Fitting an antibody to CyaY

CyaY is an iron-sulfur cluster assembly protein, here from Cupriavidus necator. The site in question is an acidic stretch of helix and the loop that follows it, along with a few neighbouring residues.

The target sequence: MPPLSESEFLALATQELDRIEATVEAAADAADADIEISRTGNVMELEFENGTKIIINSQAPMQELWVAARAGGFHFRRDGERWIDTRNGGELYAALSGYVSEQAGAALTLG

The starting binder, an antibody Fv: VH: QVQLQESGPGLVKPSQTLSLTCSFSGFPLDPSPKAFGWIRQPSGKGLEWLAYIDKDDDANYNPSLKSRLTISKDTSKNQVSLKITSVTAADTAVYFCARLRKGSIRYWGQGTLVTVSS VL: DIQMTQSTSSLSASVGDRVTITCRASQRIDRHLAWYQQKPGKAVKLLIYYANYQRSGVPSRFSGSGSGTDYTLTISSLQQEDFATYFCQQGYSDPLTFGQGTKLEIK

Co-folded model of the target and the binder:
């Protein structure tokens, strides 16, 4: 498959970071969980009440979204309209649900 | 499920102290402290923020009323209380207990009417 | 103190209409704006927070938008149960302050 241009990738990645932010906030509201979300450029940080963090950022040279969580480091690549883990084939929001729920100490469903 | 329930005197005479209590349930407090506050609505008027006590137990008051207000929390009883000293007819209102998150009011009590009348 | 202004105190609309309620802050509030619904004799409900996040359990016809000082609540297809007073509130700076309210009357 031909790679996206850098500008096309950054636009899609920014759109996805916006969706992740909205989805995490909605899930946190529904679960009565307190998650602090901050963004600087292409980097998003989720901070949990237990002091742990999840870092989500785009990597334009790789055309990936990278997630650093307590569970490990994960890389997602766009496949159609979805983002897919490059190692295990898992879908981004299903994976994030697991990562976020572990660090929040409550069940959160994203996506 | 989260529940907030106000308890108050109904009727208070001018110059007395109005005391309100909010009982809350349906969420754990020990591992996840919460912010609570009080809002009132005089008849036919808008909502007025009175006070809140944050996750660190620091109190914050509406500056126009600060000298008359005291908010406190008793975690062992799952209660937040508000006192308003030297009440007048202007303090007649429905009083709401609130639980806050990030500057918005996530849960409201049903409200309790307090009338200040001689 | 940050003053919140709802320029329309009441408005009338029919079931099925698209309704827009506006709110202006006296200074920038960086999207720290919430919308509430109050019905006579009922507890106040949070509809929208952080300008455009819908509270869990709120019907999808309610949406929020805006930034800086200007914010809007939209009801995309008005239902009979939406007859209420709607308040905006800023959570940017203490003291927390509310708009004066907009009473929505259904024709």

Numbering runs sequentially along each chain, without an antibody numbering scheme. Binder residues are marked heavy or light, and all others belong to the target, whose site includes Glu25, Asp29, Asp32 and Asp34, interspersed with alanines. Every complex here is a computed model, and every outcome is predicted rather than measured. Each mutant is built on the best design so far, the incumbent, and compared with it.

Does light S56G reduce the binder's affinity for CyaY? Result: yes, predicted affinity falls. Light Ser56, in CDR-L2, rests against Ala30 and hydrogen-bonds to Asp29 through its backbone. Glycine could make that bond too, so lost packing or a floppier loop may be responsible, but the mutant has no reliable pose to inspect.

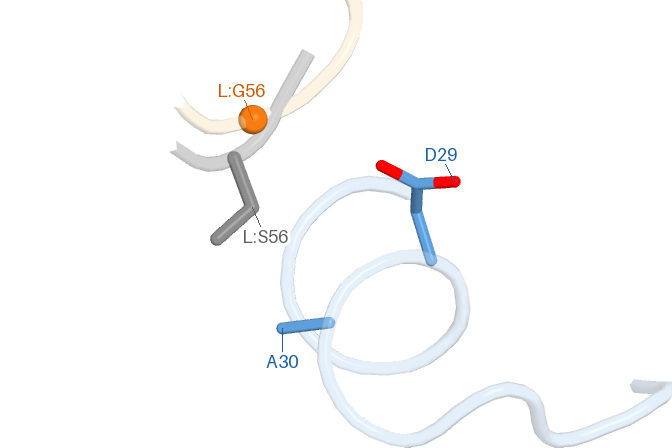
Light S56G near target Asp29 and Ala30, with the old side chain in gray, the new in orange and target residues in blue. Each close-up shows one of several predicted models, with close polar atoms joined by dashes; the text goes by what most predictions agree on, which may be fewer bonds.

Does the light Y49K+Y53F mutant lose affinity? Result: yes, a large loss is predicted. Light Tyr49, a framework residue, lies against Glu25 and Asp29 and hydrogen-bonds to the Glu25 backbone, while light Tyr53 in CDR-L2 also leans on Glu25. The mutant cannot be placed with confidence. Lysine's charge may be a poor exchange for a broad ring, though neither change can be blamed alone.

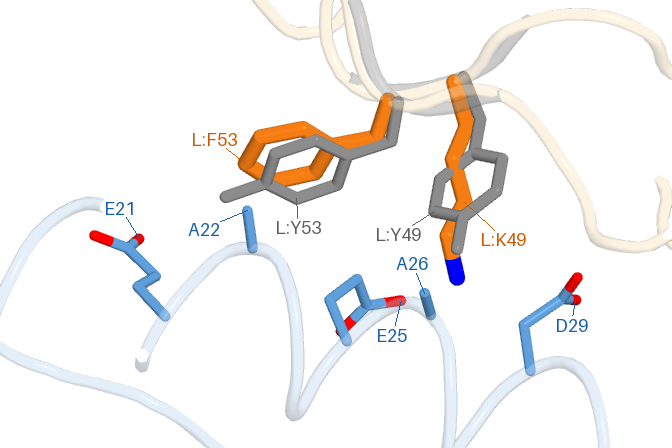
Light Y49K+Y53F laid onto the earlier design's pose, near target Glu21, Glu25 and Asp29.

Is heavy P33K an improvement over the incumbent? Result: yes, a predicted improvement, and it is carried forward. Heavy Pro33 in CDR-H1 has no lasting contact, and the lysine only grazes Asp34 and Glu49. More happens around it: heavy Phe27 now meets Asp32, heavy Leu29 meets Ala33, and heavy Lys34 hydrogen-bonds to the Asp32 backbone, although light Arg55 loses its salt bridge to Asp29. Removing the rigid proline plausibly lets the loop settle onto the target.

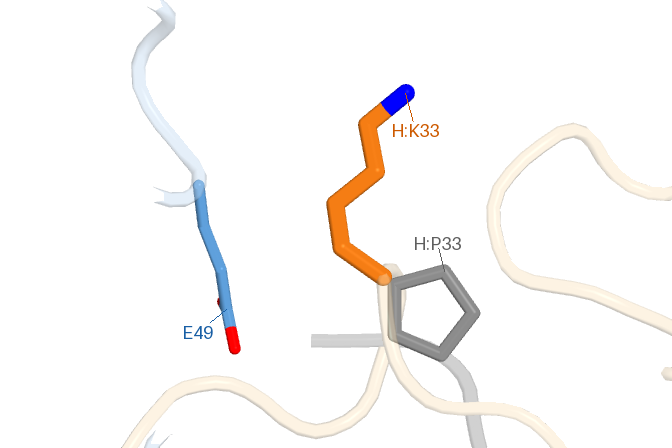
Heavy P33K beside target Glu49.

Rank light Q54L against the incumbent: which binds more strongly? Result: neither, as the predictions look equivalent, and the incumbent stays. Glutamine and leucine both merely brush Asp29 from this CDR-L2 position, so there seems little to gain or lose.

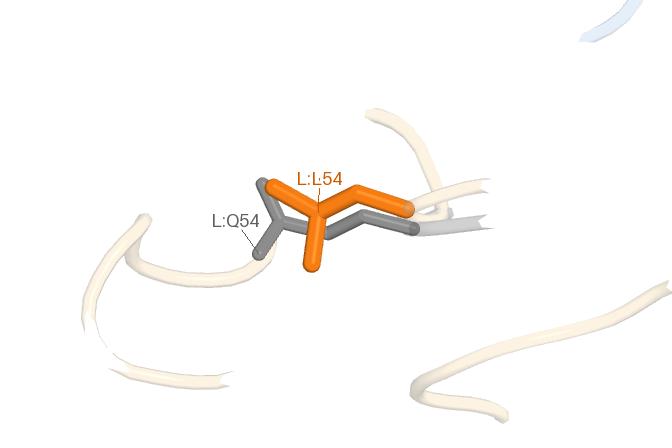
Light Q54L, with no target residue close enough to draw.

Does heavy F27R+R101H reduce affinity? Result: yes, modelled binding weakens. Heavy Arg101 in CDR-H3 forms salt bridges with Glu25, Asp29 and Asp34, whereas the shorter, mostly neutral histidine reaches only Asp34. Heavy Arg27 also gives up the phenylalanine's contact with Asp32. New interactions, including a salt bridge from heavy Arg106 to Asp34, apparently fail to compensate.

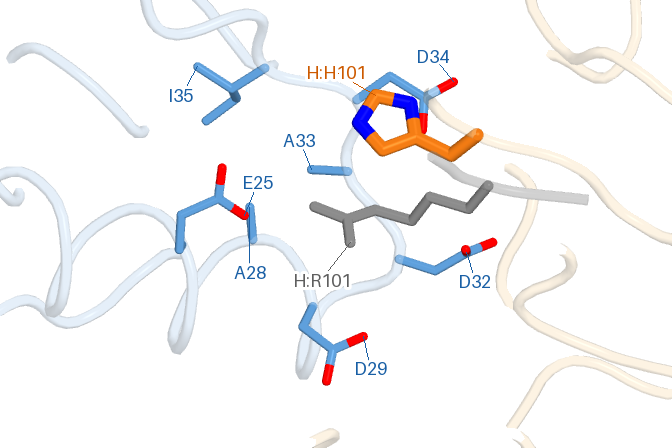
Heavy R101H among target Glu25, Asp29, Asp32 and Asp34.

Does the heavy R106G mutant lose affinity? Result: no, it gains predicted affinity and becomes the incumbent. This is surprising, because heavy Arg106 in CDR-H3 forms salt bridges with Asp29 and Asp32, and glycine makes no steady contact. However, light Arg55 regains Asp29, and heavy Pro28 settles against Ala31. Perhaps the long arginine crowds other positive groups seeking the same carboxylates.

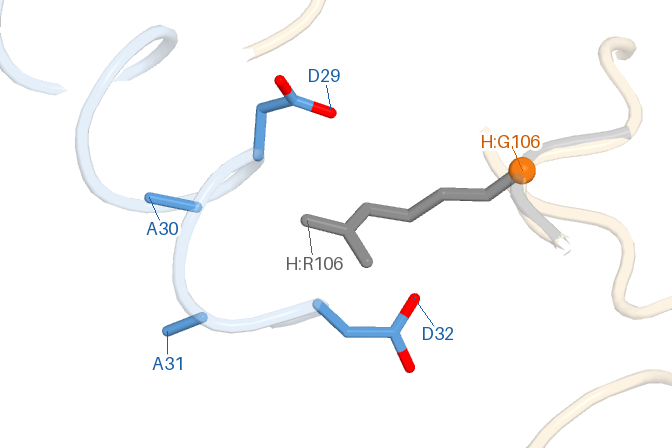
Heavy R106G beside target Asp29, Ala30, Ala31 and Asp32.

Is heavy F27R, on its own, an improvement? Result: no, it is predicted to be a large step backward. The ring's packing against Asp32 gives way to a hydrogen bond with the Ala30 backbone. Heavy Pro28 comes off Ala31, and heavy Leu29 leaves Ala33 and Gly105. Although heavy Val2 picks up Asp32, the phenylalanine seems important for seating this part of CDR-H1.

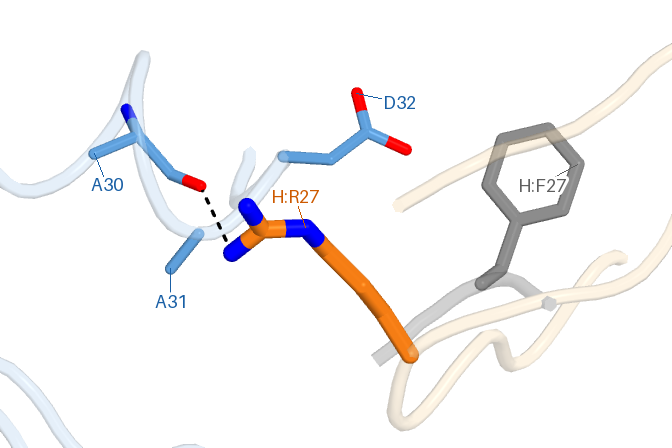
Heavy F27R near target Ala30, Ala31 and Asp32.

Which binds more strongly, heavy K34R + light Y53T or the incumbent? Result: the incumbent, by prediction. Heavy Arg34 keeps the lysine's salt bridge and backbone hydrogen bond with Asp32, while light Thr53 contacts Ile37 in place of Glu25. The pose shifts: heavy Lys102 gains a salt bridge to Glu47, but heavy Arg101 loses its links to Asp29 and Ala33. Either change could drive that rearrangement.

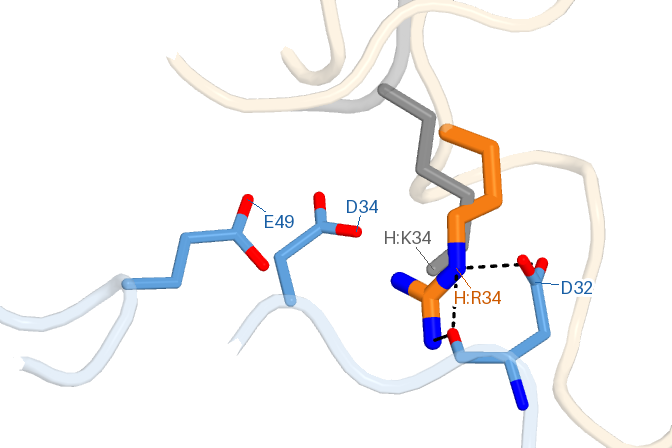
Heavy K34R with target Asp32, Asp34 and Glu49.

Does heavy Y107K reduce affinity? Result: yes, computed affinity drops. Heavy Tyr107 in CDR-H3 sits against Asp32, and lysine finds no stable partner despite its complementary charge. The ring's shape probably matters more here than charge attraction.

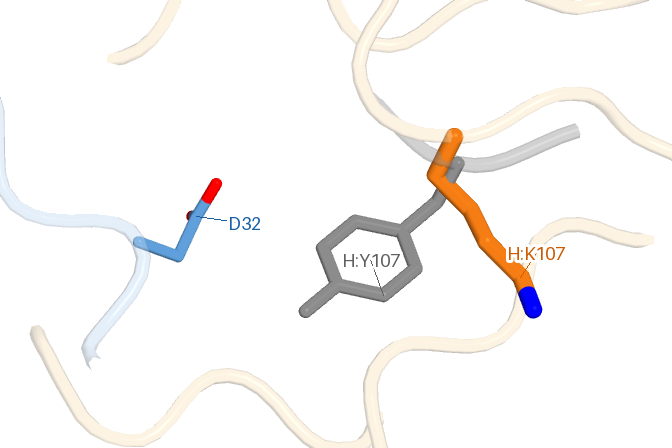
Heavy Y107K beside target Asp32.

Does the light Y49N mutant lose affinity? Result: yes, a loss is predicted. Light Tyr49 hydrogen-bonds to Glu25 and covers both Glu25 and Asp29, while asparagine scarcely reaches Asp29. The pose moves and light Tyr53 loses Glu25 too, suggesting that the larger ring helps position the light chain on the helix.

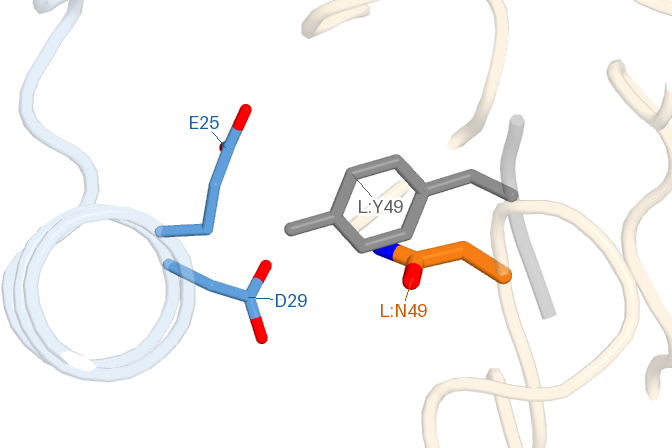
Light Y49N facing target Glu25 and Asp29.

Is heavy R101N an improvement over the incumbent? Result: no, predicted binding is far weaker. Besides its salt bridges to Glu25, Asp29 and Asp34, heavy Arg101 lies against Ala28 and hydrogen-bonds to the Ala33 backbone. No dependable pose emerges with asparagine, which likely lacks both the reach and the charge for this job.

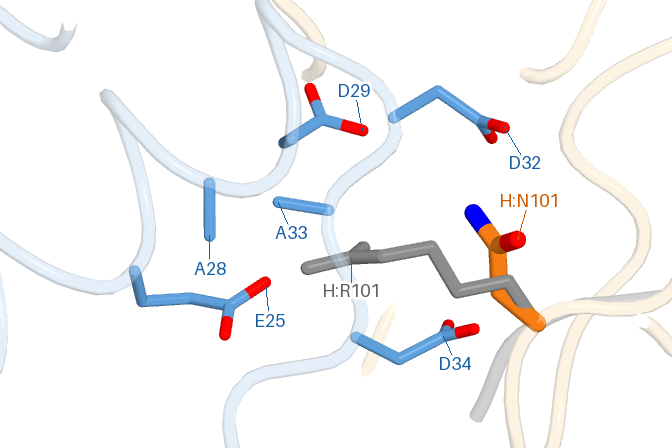
Heavy R101N laid onto the earlier design's pose, near target Glu25, Ala28, Asp29 and Asp34.

Rank heavy Y107N + light Y49L against the incumbent: which binds more strongly? Result: the incumbent, by a wide predicted margin. The mutant removes the rings lying on Asp32 and on Glu25 and Asp29, and its placement is uncertain. The effects cannot be separated, but they agree with the earlier losses at each position.

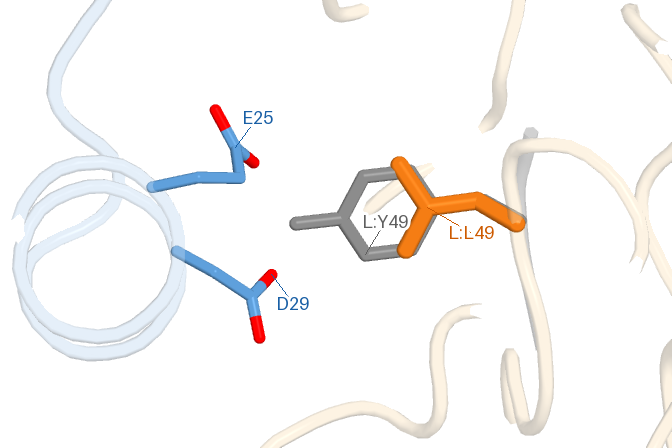
Light Y49L laid onto the earlier design's pose, beside target Glu25 and Asp29.

Does heavy R101M+Y107K reduce affinity? Result: yes, predicted affinity falls sharply. Methionine is long but cannot form the arginine's salt bridges, the ring on Asp32 is gone, and no convincing pose remains. Since heavy Y107K alone costs less, losing heavy Arg101 probably adds to the damage.

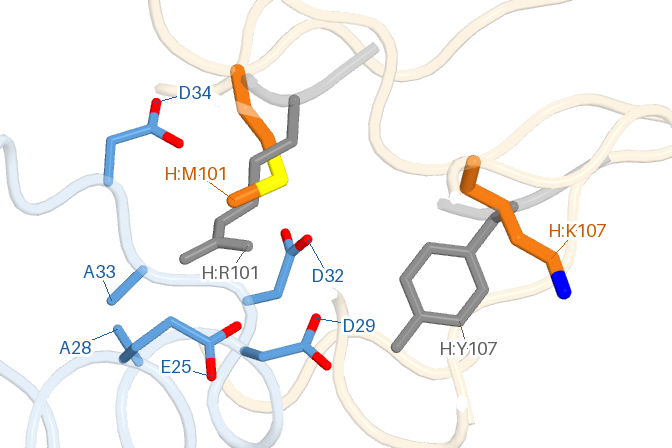
Heavy R101M+Y107K with target Glu25, Asp29, Asp32 and Asp34.

Does the heavy Y107D mutant lose affinity? Result: yes, the modelled loss is large. Aspartate drops the tyrosine's contact with Asp32, and heavy Phe27 loses that residue too. Other contacts reshuffle, with light Tyr53 reaching Glu21. Repulsion between carboxylates may explain why aspartate fares worse here than lysine.

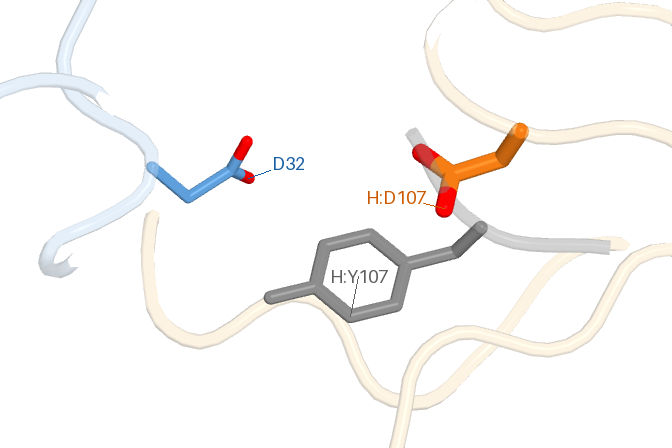
Heavy Y107D near target Asp32.

Is heavy I105F+G106H an improvement? Result: yes, predicted binding improves, and both changes join the incumbent. Heavy His106 adds a hydrogen bond to Asp29 where glycine offers nothing, though heavy Arg101 loses its salt bridge there. Histidine may suit a spot where arginine is too long or too charged. Neither isoleucine nor phenylalanine at heavy 105 steadily touches the target, but an effect on CDR-H3 shape is possible, so the credit belongs to the pair.

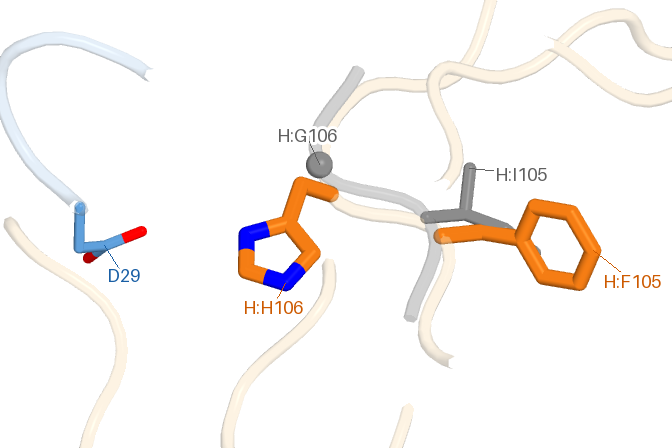
Heavy I105F+G106H with target Asp29.

Which binds more strongly, heavy L29H+K33V or the incumbent? Result: the incumbent is predicted to be stronger. Heavy His29 keeps the leucine's contact with Ala106 but trades Ala33 for a hydrogen bond to the Asp32 backbone. Heavy Val33 touches Glu49 as the lysine does, and heavy Arg99 stops packing against Asp32. The cost could come from polarity between the alanines, lost charge near Glu49, or both.

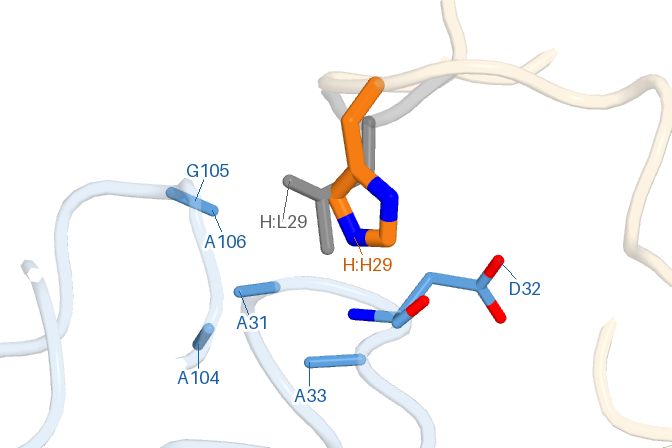
Heavy L29H among target Asp32, Ala33, Gly105 and Ala106.

Does light Y53K+S56R reduce affinity? Result: yes, expected affinity declines. Light Lys53 still meets Glu25, and light Arg56 keeps the serine's backbone hydrogen bond to Asp29 and its contact with Ala30. The contacts do not explain this loss.

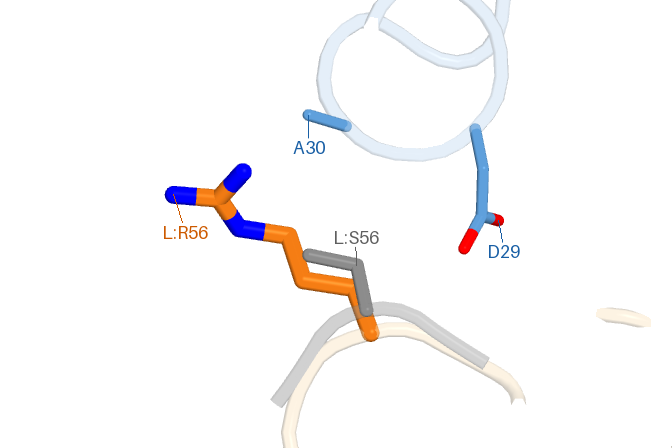
Light S56R beside target Asp29 and Ala30.

The best design overall differs from the start by heavy P33K+I105F+R106H. Its predicted binding is far better than the starting binder's, with moderate confidence in the modelled interface.

Its sequence: VH: QVQLQESGPGLVKPSQTLSLTCSFSGFPLDPSKKAFGWIRQPSGKGLEWLAYIDKDDDANYNPSLKSRLTISKDTSKNQVSLKITSVTAADTAVYFCARLRKGSFHYWGQGTLVTVSS VL: DIQMTQSTSSLSASVGDRVTITCRASQRIDRHLAWYQQKPGKAVKLLIYYANYQRSGVPSRFSGSGSGTDYTLTISSLQQEDFATYFCQQGYSDPLTFGQGTKLEIK

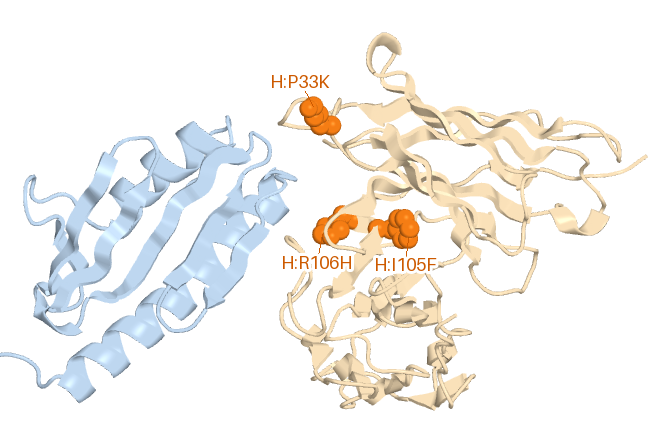
The final complex, with the target in pale blue, the binder in pale orange and the side chains that differ from the start as orange spheres.

So what does CyaY want from a binder? The predictions favor positive charge in particular places. Heavy Arg101 is the best-supported example, ending with a salt bridge to Glu25 and contacts to Ala28 and Ala33. Around it, heavy Lys34 pairs with Asp32, heavy Arg99 with Asp32 and Asp34, heavy Lys102 with Glu25, and light Arg55 with Asp29.

They also favor aromatic rings against the acidic residues: heavy Phe27 and heavy Tyr107 on Asp32, and light Tyr49 across Glu25 and Asp29. Lysine beats proline at heavy 33, and serine beats glycine at light 56. Paired changes give more tentative support to heavy Leu29, light Tyr53, and heavy His106 together with heavy Phe105.

The predictions argue against trading those rings for charged or small side chains, removing the charge at heavy 101, placing an acid opposite Asp32, and using arginine at heavy 106. Even on this acidic surface, added positive charge seems to help only where it fits.